# Minibinder design against a bacterial PEP-CTERM protein-sorting domain-containing protein

Target sequence: MAFCIGAGTAEATLIGDDVIVRHYEPDGTTVSIQVGVSSPSTTVTADDSDTVIAYGGYPYGYKVNVGADTILVDFDYLFDASGTWWDSYTTVVFNPDTSNFEVLNNPVAFNGLGVSGLDDSSGNPLQGVTVDTNMAGWNTSMLSFGSDYALFDWKGLSFNTGTYFNATLDFSGSTSVPEPSTLLLIGGGLACFGAWRRLSAKS

Starting binder: MKKFTEEELKELAKRLYKIIKSITEPVPVVFPLGGGEILVFYIPVEDIPKITEEDALAMMREFQKKREEAAQ

Folding the sequences together gives this model.
């Protein structure tokens, strides 16, 4: 009989875990009342059966699929949709003392996707998030994450049915630090120095 | 506390309607009720074209009703 070594899992995976998918606006802690999610609590599967729908009225709609180590967002949900995630909103406030309406423009601090429950069943924390997107203007300053959540800000950015936004999640439990290229720099220096000595020593 | 007559509510509703129709982004409409309480009607972007003067009047009537309840 083959001996099984390391039958502790190596799969830092979300498969089988429950995650919570929500849209947040006007800040990263406020669940959007405009953009609702069809099944915010969902169990992650290996196929796309756990795909949820975010919808906030035309043209604001997208699909989210959480996989083993991914969050896949596809903006091809509503027919021919294109739009811009609002970076401000207009509040109309009635003043009953003056019988007047005040129209206030307020900035949005966050308008985008949040996913939580992103630690696996063994409690391995989320260590990193990498995004592949064609959403113009998005950059890593619009990403934040902690040990079990990720927030993807889209405020002020445009989308259409060809837009994708795909995150890869790193749950590595190891403390592997990328070896600095010190070996390459010092080794390059030493290798160059060593080759240098060989050239010098050969007469 | 000013109690608005039905005629005043209708006139205010016409003004509210015109304001809402001029906006192209989500519109929270906020009515202070007194004592730090507020009533909010959140109009999604999709619903702005569907808003009618009667909808604005319904908002004004609900404001008046809730405000009277809060004052008791």
């Amino acid at each position: 009989m083959a001996f099984c070594i390391g039958a502790g899992t190596a799969e830092a995976t979300l498969i089988g875990d429950d995650v919570i998918v929500r849209h947040y606006e006007p800040d990263g802690t406020t669940v959007s009342i405009q953009v609702g999610v069809s099944s915010p609590s969902t169990t992650v599967t290996a196929d796309d059966s756990d795909t949820v729908i975010a919808y906030g009225g035309y043209p604001y709609g997208y699909k989210v699929n959480v996989g083993a180590d991914t969050i896949l967002v596809d903006f091809d949900y509503l027919f021919d949709a294109s739009g811009t995630w609002w970076d401000s909103y207009t509040t109309v406030v009635f003043n009953p003392d003056t019988s007047n309406f005040e129209v206030l423009n307020n900035p949005v601090a966050f308008n985008g996707l949040g996913v939580s429950g992103l630690d696996d069943s063994s409690g391995n924390p989320l260590q990193g998030v990498t995004v592949d997107t064609n959403m113009a203007g998005w950059n890593t300053s619009m990403l934040s994450f902690g040990s079990d959540y990720a927030l993807f800000d889209w405020k002020g950015l445009s989308f259409n049915t060809g837009t994708y936004f795909n995150a890869t999640l790193d749950f590595s439990g190891s403390t592997s630090v990328p070896e600095p290229s010190t070996l390459l720099l010092i080794g390059g220096g030493l290798a160059c120095f060593g080759a240098w000595r060989r050239l010098s020593a050969k007469s | 506390m000013k109690k608005f007559t039905e005629e005043e509510l209708k006139e205010l509703a016409k003004r509210l309607y015109k304001i809402i129709k001029s906006i192209t982004e989500p519109v929270p409409v906020v009515f202070p009720l007194g004592g730090g309480e507020i009533l909010v009607f959140y109009i999604p972007v999709e619903d702005i074209p569907k808003i009618t003067e009667e909808d604005a009047l319904a908002m004004m009537r609900e404001f008046q009703k809730k405000r009277e309840e809060a004052a008791q």

All structures and changes in binding described here were computed, not measured.

## The paired strands and their flanks

Round 1 introduced p.Val30Leu into the binder, with essentially no predicted effect on binding. Like valine, leucine made backbone hydrogen bonds to target Val92 and Phe94 and packed against Val93, and it also reached Thr91. Strand pairing uses the main chain, which may explain the tolerance. The starting design remained the template.

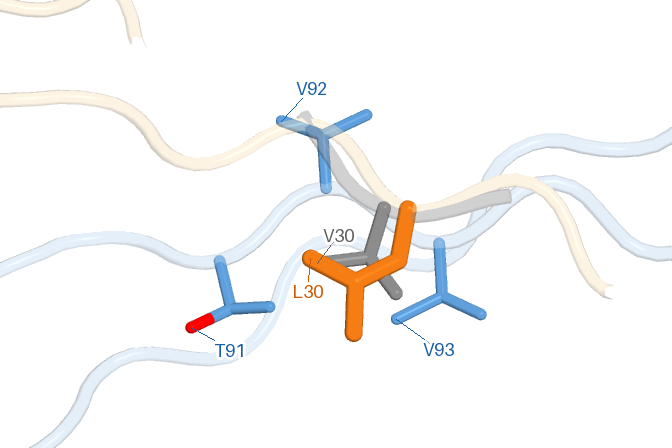
The p.Val30Leu site beside target Thr91, Val92 and Val93, with the old side chain gray, the new one orange and target residues blue. These views use one predicted model apiece and draw its polar contacts as dashes; a bond that most other predictions lack is treated as absent in the text.

In round 2, p.Pro28Tyr and p.Glu46Gln together gave a far better predicted binder, which became the template. Tyr28 kept proline's contact with target Tyr89 and its backbone bond to Val92, and added a backbone bond to Thr90, plausibly because tyrosine has the amide hydrogen that proline lacks. Glu46 had only rested against target Gly57, whereas Gln46 hydrogen-bonded to Gln34 and the Gly56 backbone. Either mutation, or both, could account for the gain.

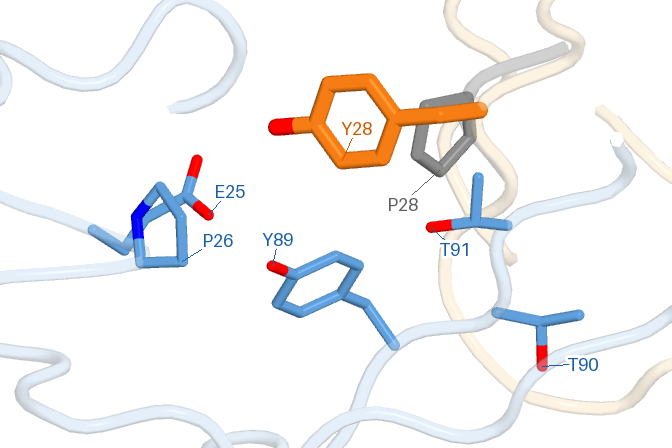
The p.Pro28Tyr site with target Glu25, Pro26, Tyr89, Thr90 and Thr91.

Round 3, p.Glu37Asn, was predicted to strengthen binding and was carried forward. Neither residue touched the target steadily, although binder Gln46 gained packing against target Tyr60. The contacts offered no direct explanation.

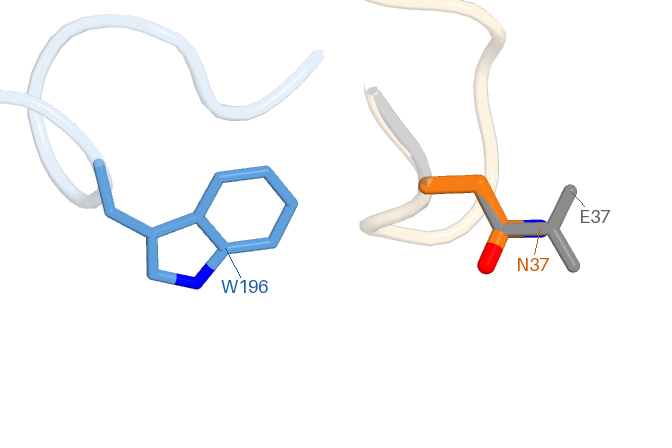
The p.Glu37Asn site and target Trp196, with the old binder laid onto the new pose.

Round 4 combined p.Glu25Gln, p.Asn37Gln and p.Gln46Glu, and the predicted effect was strongly negative. Gln25 kept hydrogen bonds to target Ser88, Thr90 and Asn105 but lost the one to the Thr90 backbone, while position 37 still made no steady contact. Glu46 gave up target Gln34, Gly56 and Tyr60. A carboxylate cannot donate hydrogen bonds as an amide does, so that reversal was a plausible contributor. The template stood.

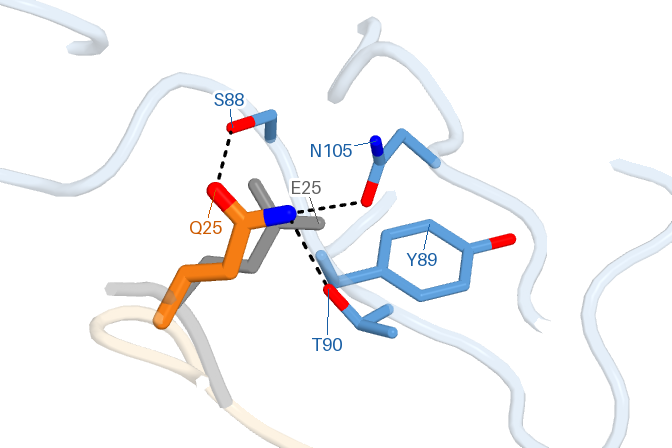
The p.Glu25Gln site among target Ser88, Tyr89, Thr90 and Asn105.

## The helices and the surface around target Gln34

With p.Lys2Glu, p.Leu16Ile and p.Pro44Thr, round 5 produced a poorer predicted binder and was set aside. Position 2 lost a glancing contact with target Ser99, Ile16 in the first helix touched Val92 as well as Phe101, and Thr44 stayed against Gln34. Nearby, binder Val45 gained contacts while Gln46 lost its hydrogen bonds, suggesting that replacing the rigid proline had shifted the second helix.

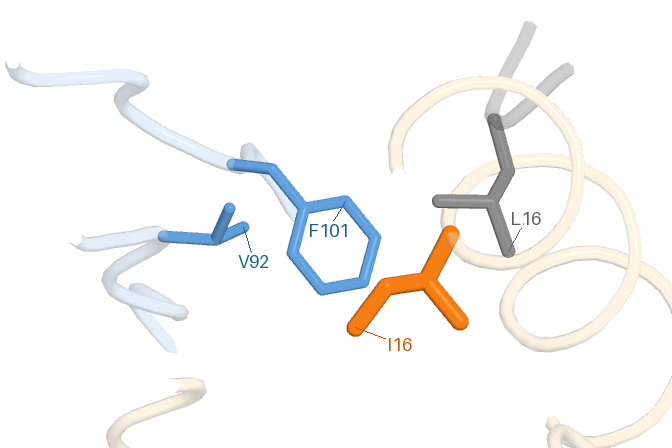
The p.Leu16Ile site beside target Val92 and Phe101.

Round 6 brought p.Tyr28Glu, p.Tyr42Asn and p.Gln46Glu, which were expected to reduce affinity sharply and were not kept. Glu28 preserved the strand pairing but traded packing on target Tyr89 for contact with Thr91, including a hydrogen bond. The shorter Asn42 touched target Ile33 but no longer Gln34, and Glu46 again retained only Gly57. The loss could not be assigned to any one site.

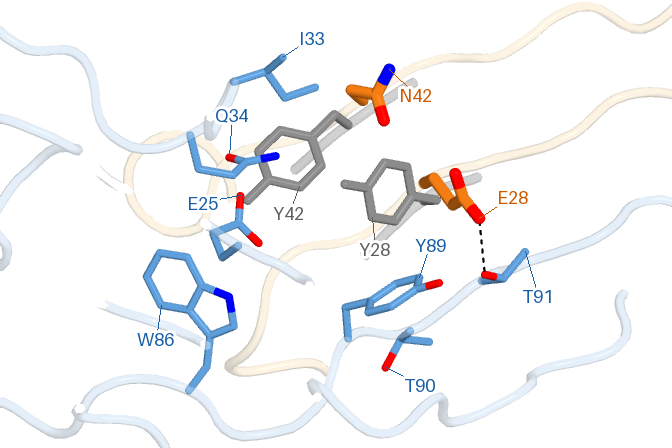
The p.Tyr28Glu and p.Tyr42Asn sites with target residues including Ile33, Gln34, Tyr89 and Thr91.

By the model, p.Val45Met in round 7 left the design less likely to bind, so valine stayed. Methionine kept the contact with target Tyr60 and extended to Trp86, but binder Gln46 lost its own packing on Tyr60. The longer side chain may have crowded its neighbour.

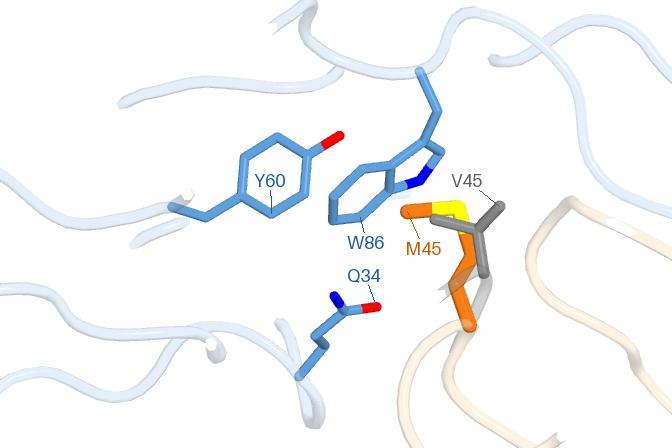
The p.Val45Met site near target Gln34, Tyr60 and Trp86.

## The binder's strands and the loop leading into them

Round 8 tested p.Tyr28Trp, which left predicted binding about level and the template unchanged. Tryptophan preserved the backbone bonds and the packing on target Tyr89, and also reached Ile33. The site apparently accommodated either ring.

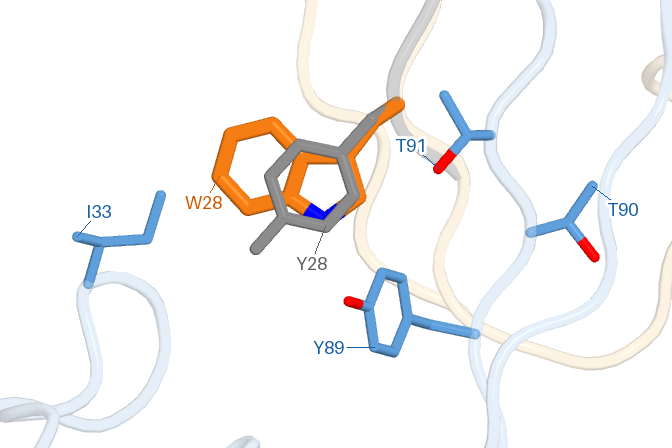
The p.Tyr28Trp site with target Ile33, Tyr89, Thr90 and Thr91.

In round 9, p.Ile38Arg was predicted to weaken binding greatly and was dropped. Neither side chain made steady target contact, yet binder Glu25, Tyr42 and Val45 lost interactions with target Asn105, Gln34 and Tyr60, respectively. A charge in place of a strand-favoring hydrophobic residue may have disturbed the binder's own fold.

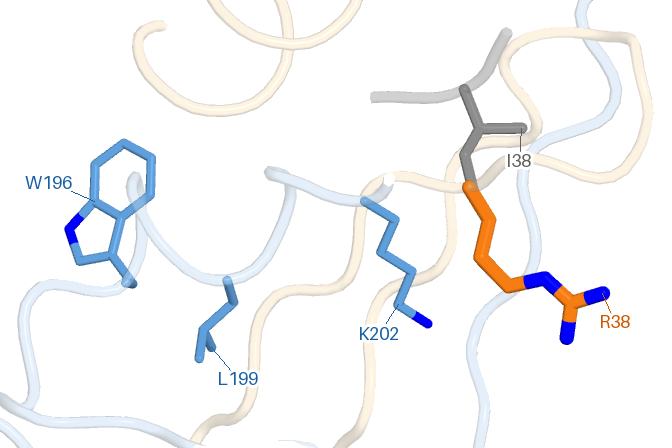
The p.Ile38Arg site with target Trp196, Leu199 and Lys202.

Round 10 joined p.Glu25Arg, p.Tyr28Trp and p.Phe31Leu; the trio was expected to enhance affinity and became the template. Arg25 gave up target Tyr89, Thr90 and Asn105, kept Ser88 and formed a salt bridge with Asp87. Trp28 lay against target Ile33, Tyr89 and Thr91, and Leu31 packed on Phe94 as phenylalanine had. Since tryptophan alone had changed little, the new charge pair was a reasonable explanation, though it was never isolated.

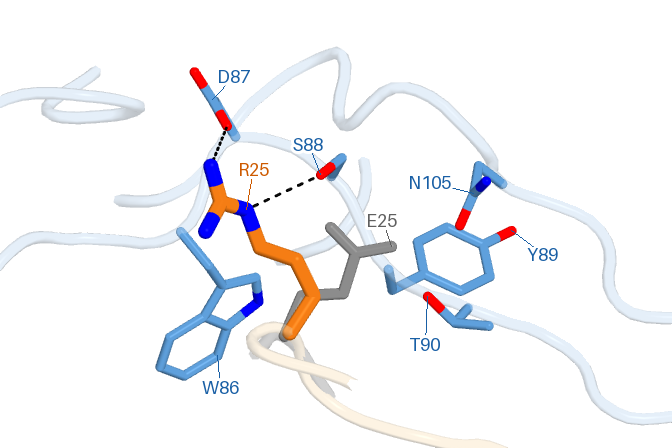
The p.Glu25Arg site beside target Trp86 through Thr90 and Asn105.

## The ends of the interface

Round 11 paired p.Phe4Tyr with p.Gln46Met and gave a much poorer predicted binder, which was discarded. Near the binder's N-terminus, Tyr4 kept target Phe94, lost Pro96 and hydrogen-bonded to Ser99. Met46 touched target Gly56 and Gly57 but lost the Tyr60 packing and glutamine's hydrogen bonds to Gln34 and the glycine backbones. As with glutamate, this suggested that the site needed a hydrogen-bond donor.

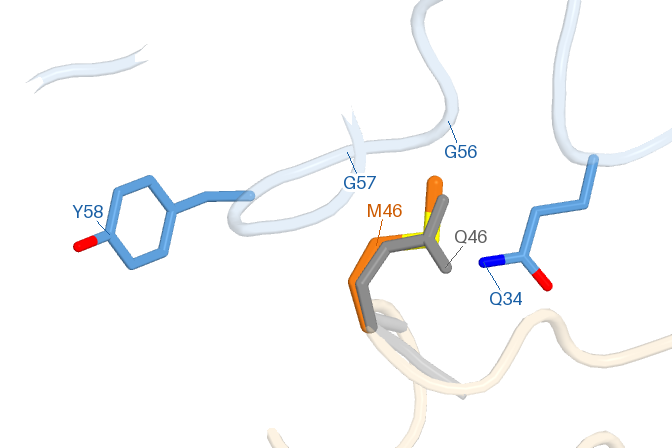
The p.Gln46Met site with target Gln34, Gly56, Gly57 and Tyr58, the old binder laid onto the new pose.

For p.Arg25Gln and p.Trp28Glu in round 12, the predicted effect was negative, and the template held. Gln25 exchanged the salt bridge to target Asp87 for hydrogen bonds to Thr90 and Asn105. Glu28 bonded to target Thr91 but left Ile33 and Tyr89. The new polar contacts apparently did not make up for the lost charge pair and ring packing.

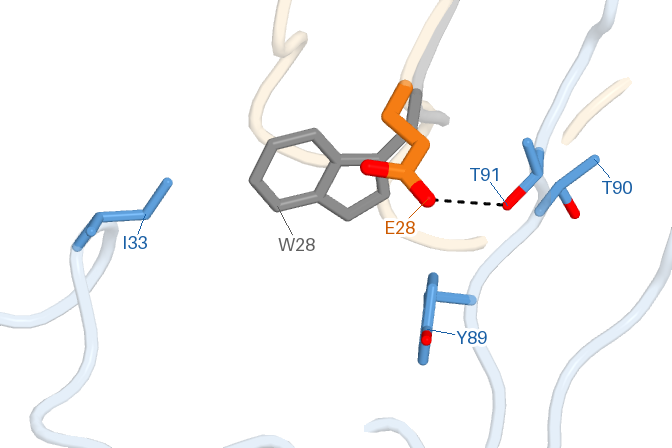
The p.Trp28Glu site with target Ile33, Tyr89, Thr90 and Thr91.

Round 13, p.Phe4Val, made little difference to predicted affinity and was not adopted. Valine lost phenylalanine's packing on target Phe94 and Pro96, while binder Met60 moved from Phe94 to Phe101. The ring at position 4 therefore seemed dispensable.

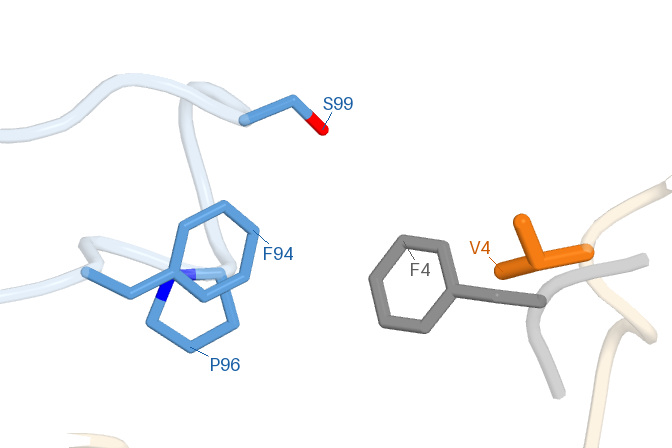
The p.Phe4Val site near target Phe94, Pro96 and Ser99.

## The patch around target Val92 and Phe101

After p.Ile19Leu and p.Val27Leu in round 14, the design was about as likely to bind, by the model, and the template stayed. Leu19 kept target Phe101 and exchanged Val92 for Val103, while Leu27 firmed up faint contacts with Thr90 and Val92. The patch remained under aliphatic side chains, perhaps explaining the even result.

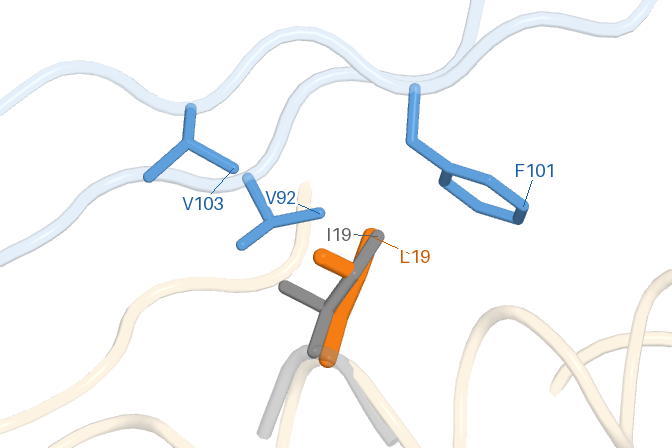
The p.Ile19Leu site with target Val92, Phe101 and Val103.

Round 15 made p.Val29Ile, with no appreciable predicted effect, and valine was retained. The extra carbon turned a marginal contact with target Val92 into steady packing, apparently too small a change to matter.

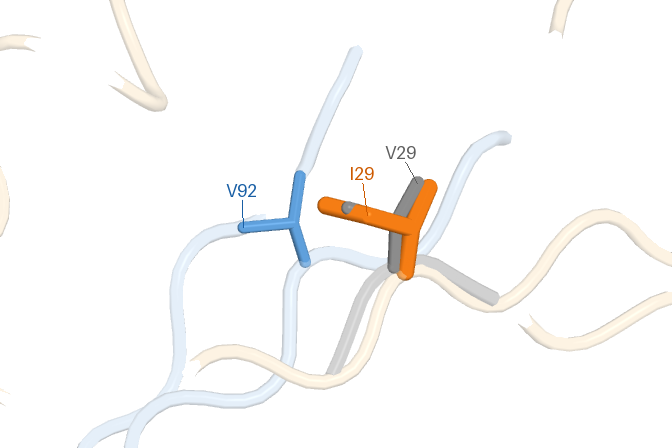
The p.Val29Ile site beside target Val92.

In round 16, p.Leu16Asn and p.Ile23Lys were predicted to weaken binding severely and were not kept. Leu16 had packed against target Phe101 and Ile23 against Thr90. The variant could not be placed reliably, so its contacts were unknown. Polar replacements may have spoiled that packing or the binder's own core.

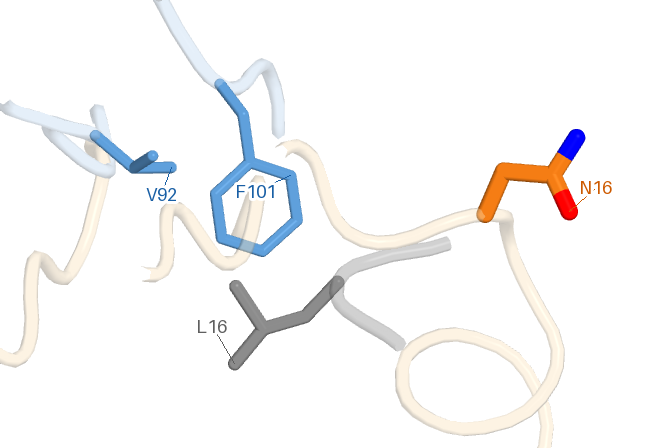
The p.Leu16Asn site with target Val92 and Phe101, the variant laid onto the earlier design's pose.

## What the predictions favor

The best design was the round 10 template, a far better predicted binder than the start, with a confidently modelled interface. It carried p.Glu25Arg, p.Pro28Trp, p.Phe31Leu, p.Glu37Asn and p.Glu46Gln.

Final binder: MKKFTEEELKELAKRLYKIIKSITRPVWVVLPLGGGNILVFYIPVQDIPKITEEDALAMMREFQKKREEAAQ

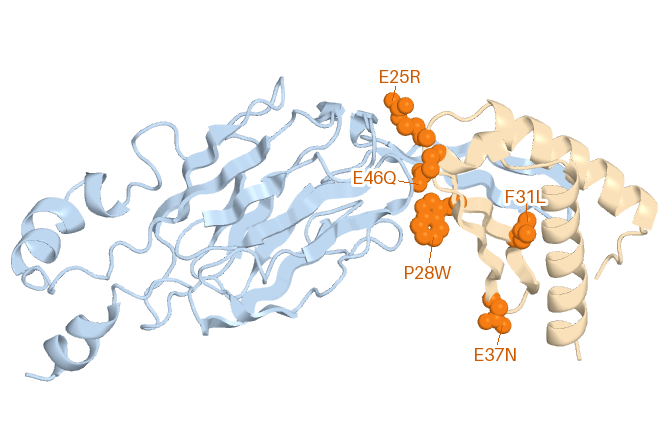
The whole final complex, with the target pale blue, the binder pale orange and side chains that differ from the start as orange spheres.

The predictions favored a binder whose backbone at positions 26, 28 and 30 paired with target Thr90, Val92 and Phe94, with tyrosine or tryptophan at 28 covering Tyr89. Hydrophobic side chains at binder positions 16, 19, 23 and 31 covered target Phe101, Val92, Thr90 and Phe94. On the flanks, the favored arrangement placed binder Arg25 against target Asp87, Tyr42 against Ile33 and Gln34, and Gln46 within hydrogen-bonding reach of Gln34 and the Gly56 and Gly57 backbone. These preferences came largely from combined mutations.

Single mutations favored asparagine over glutamate at binder position 37 and argued against arginine at 38 and methionine at 45. Combined mutations cautioned against losing the amide at 46, placing glutamate at 28, or making 16 and 23 polar. Slightly larger aliphatic residues along the binder's pairing strand were tolerated but brought no predicted gain.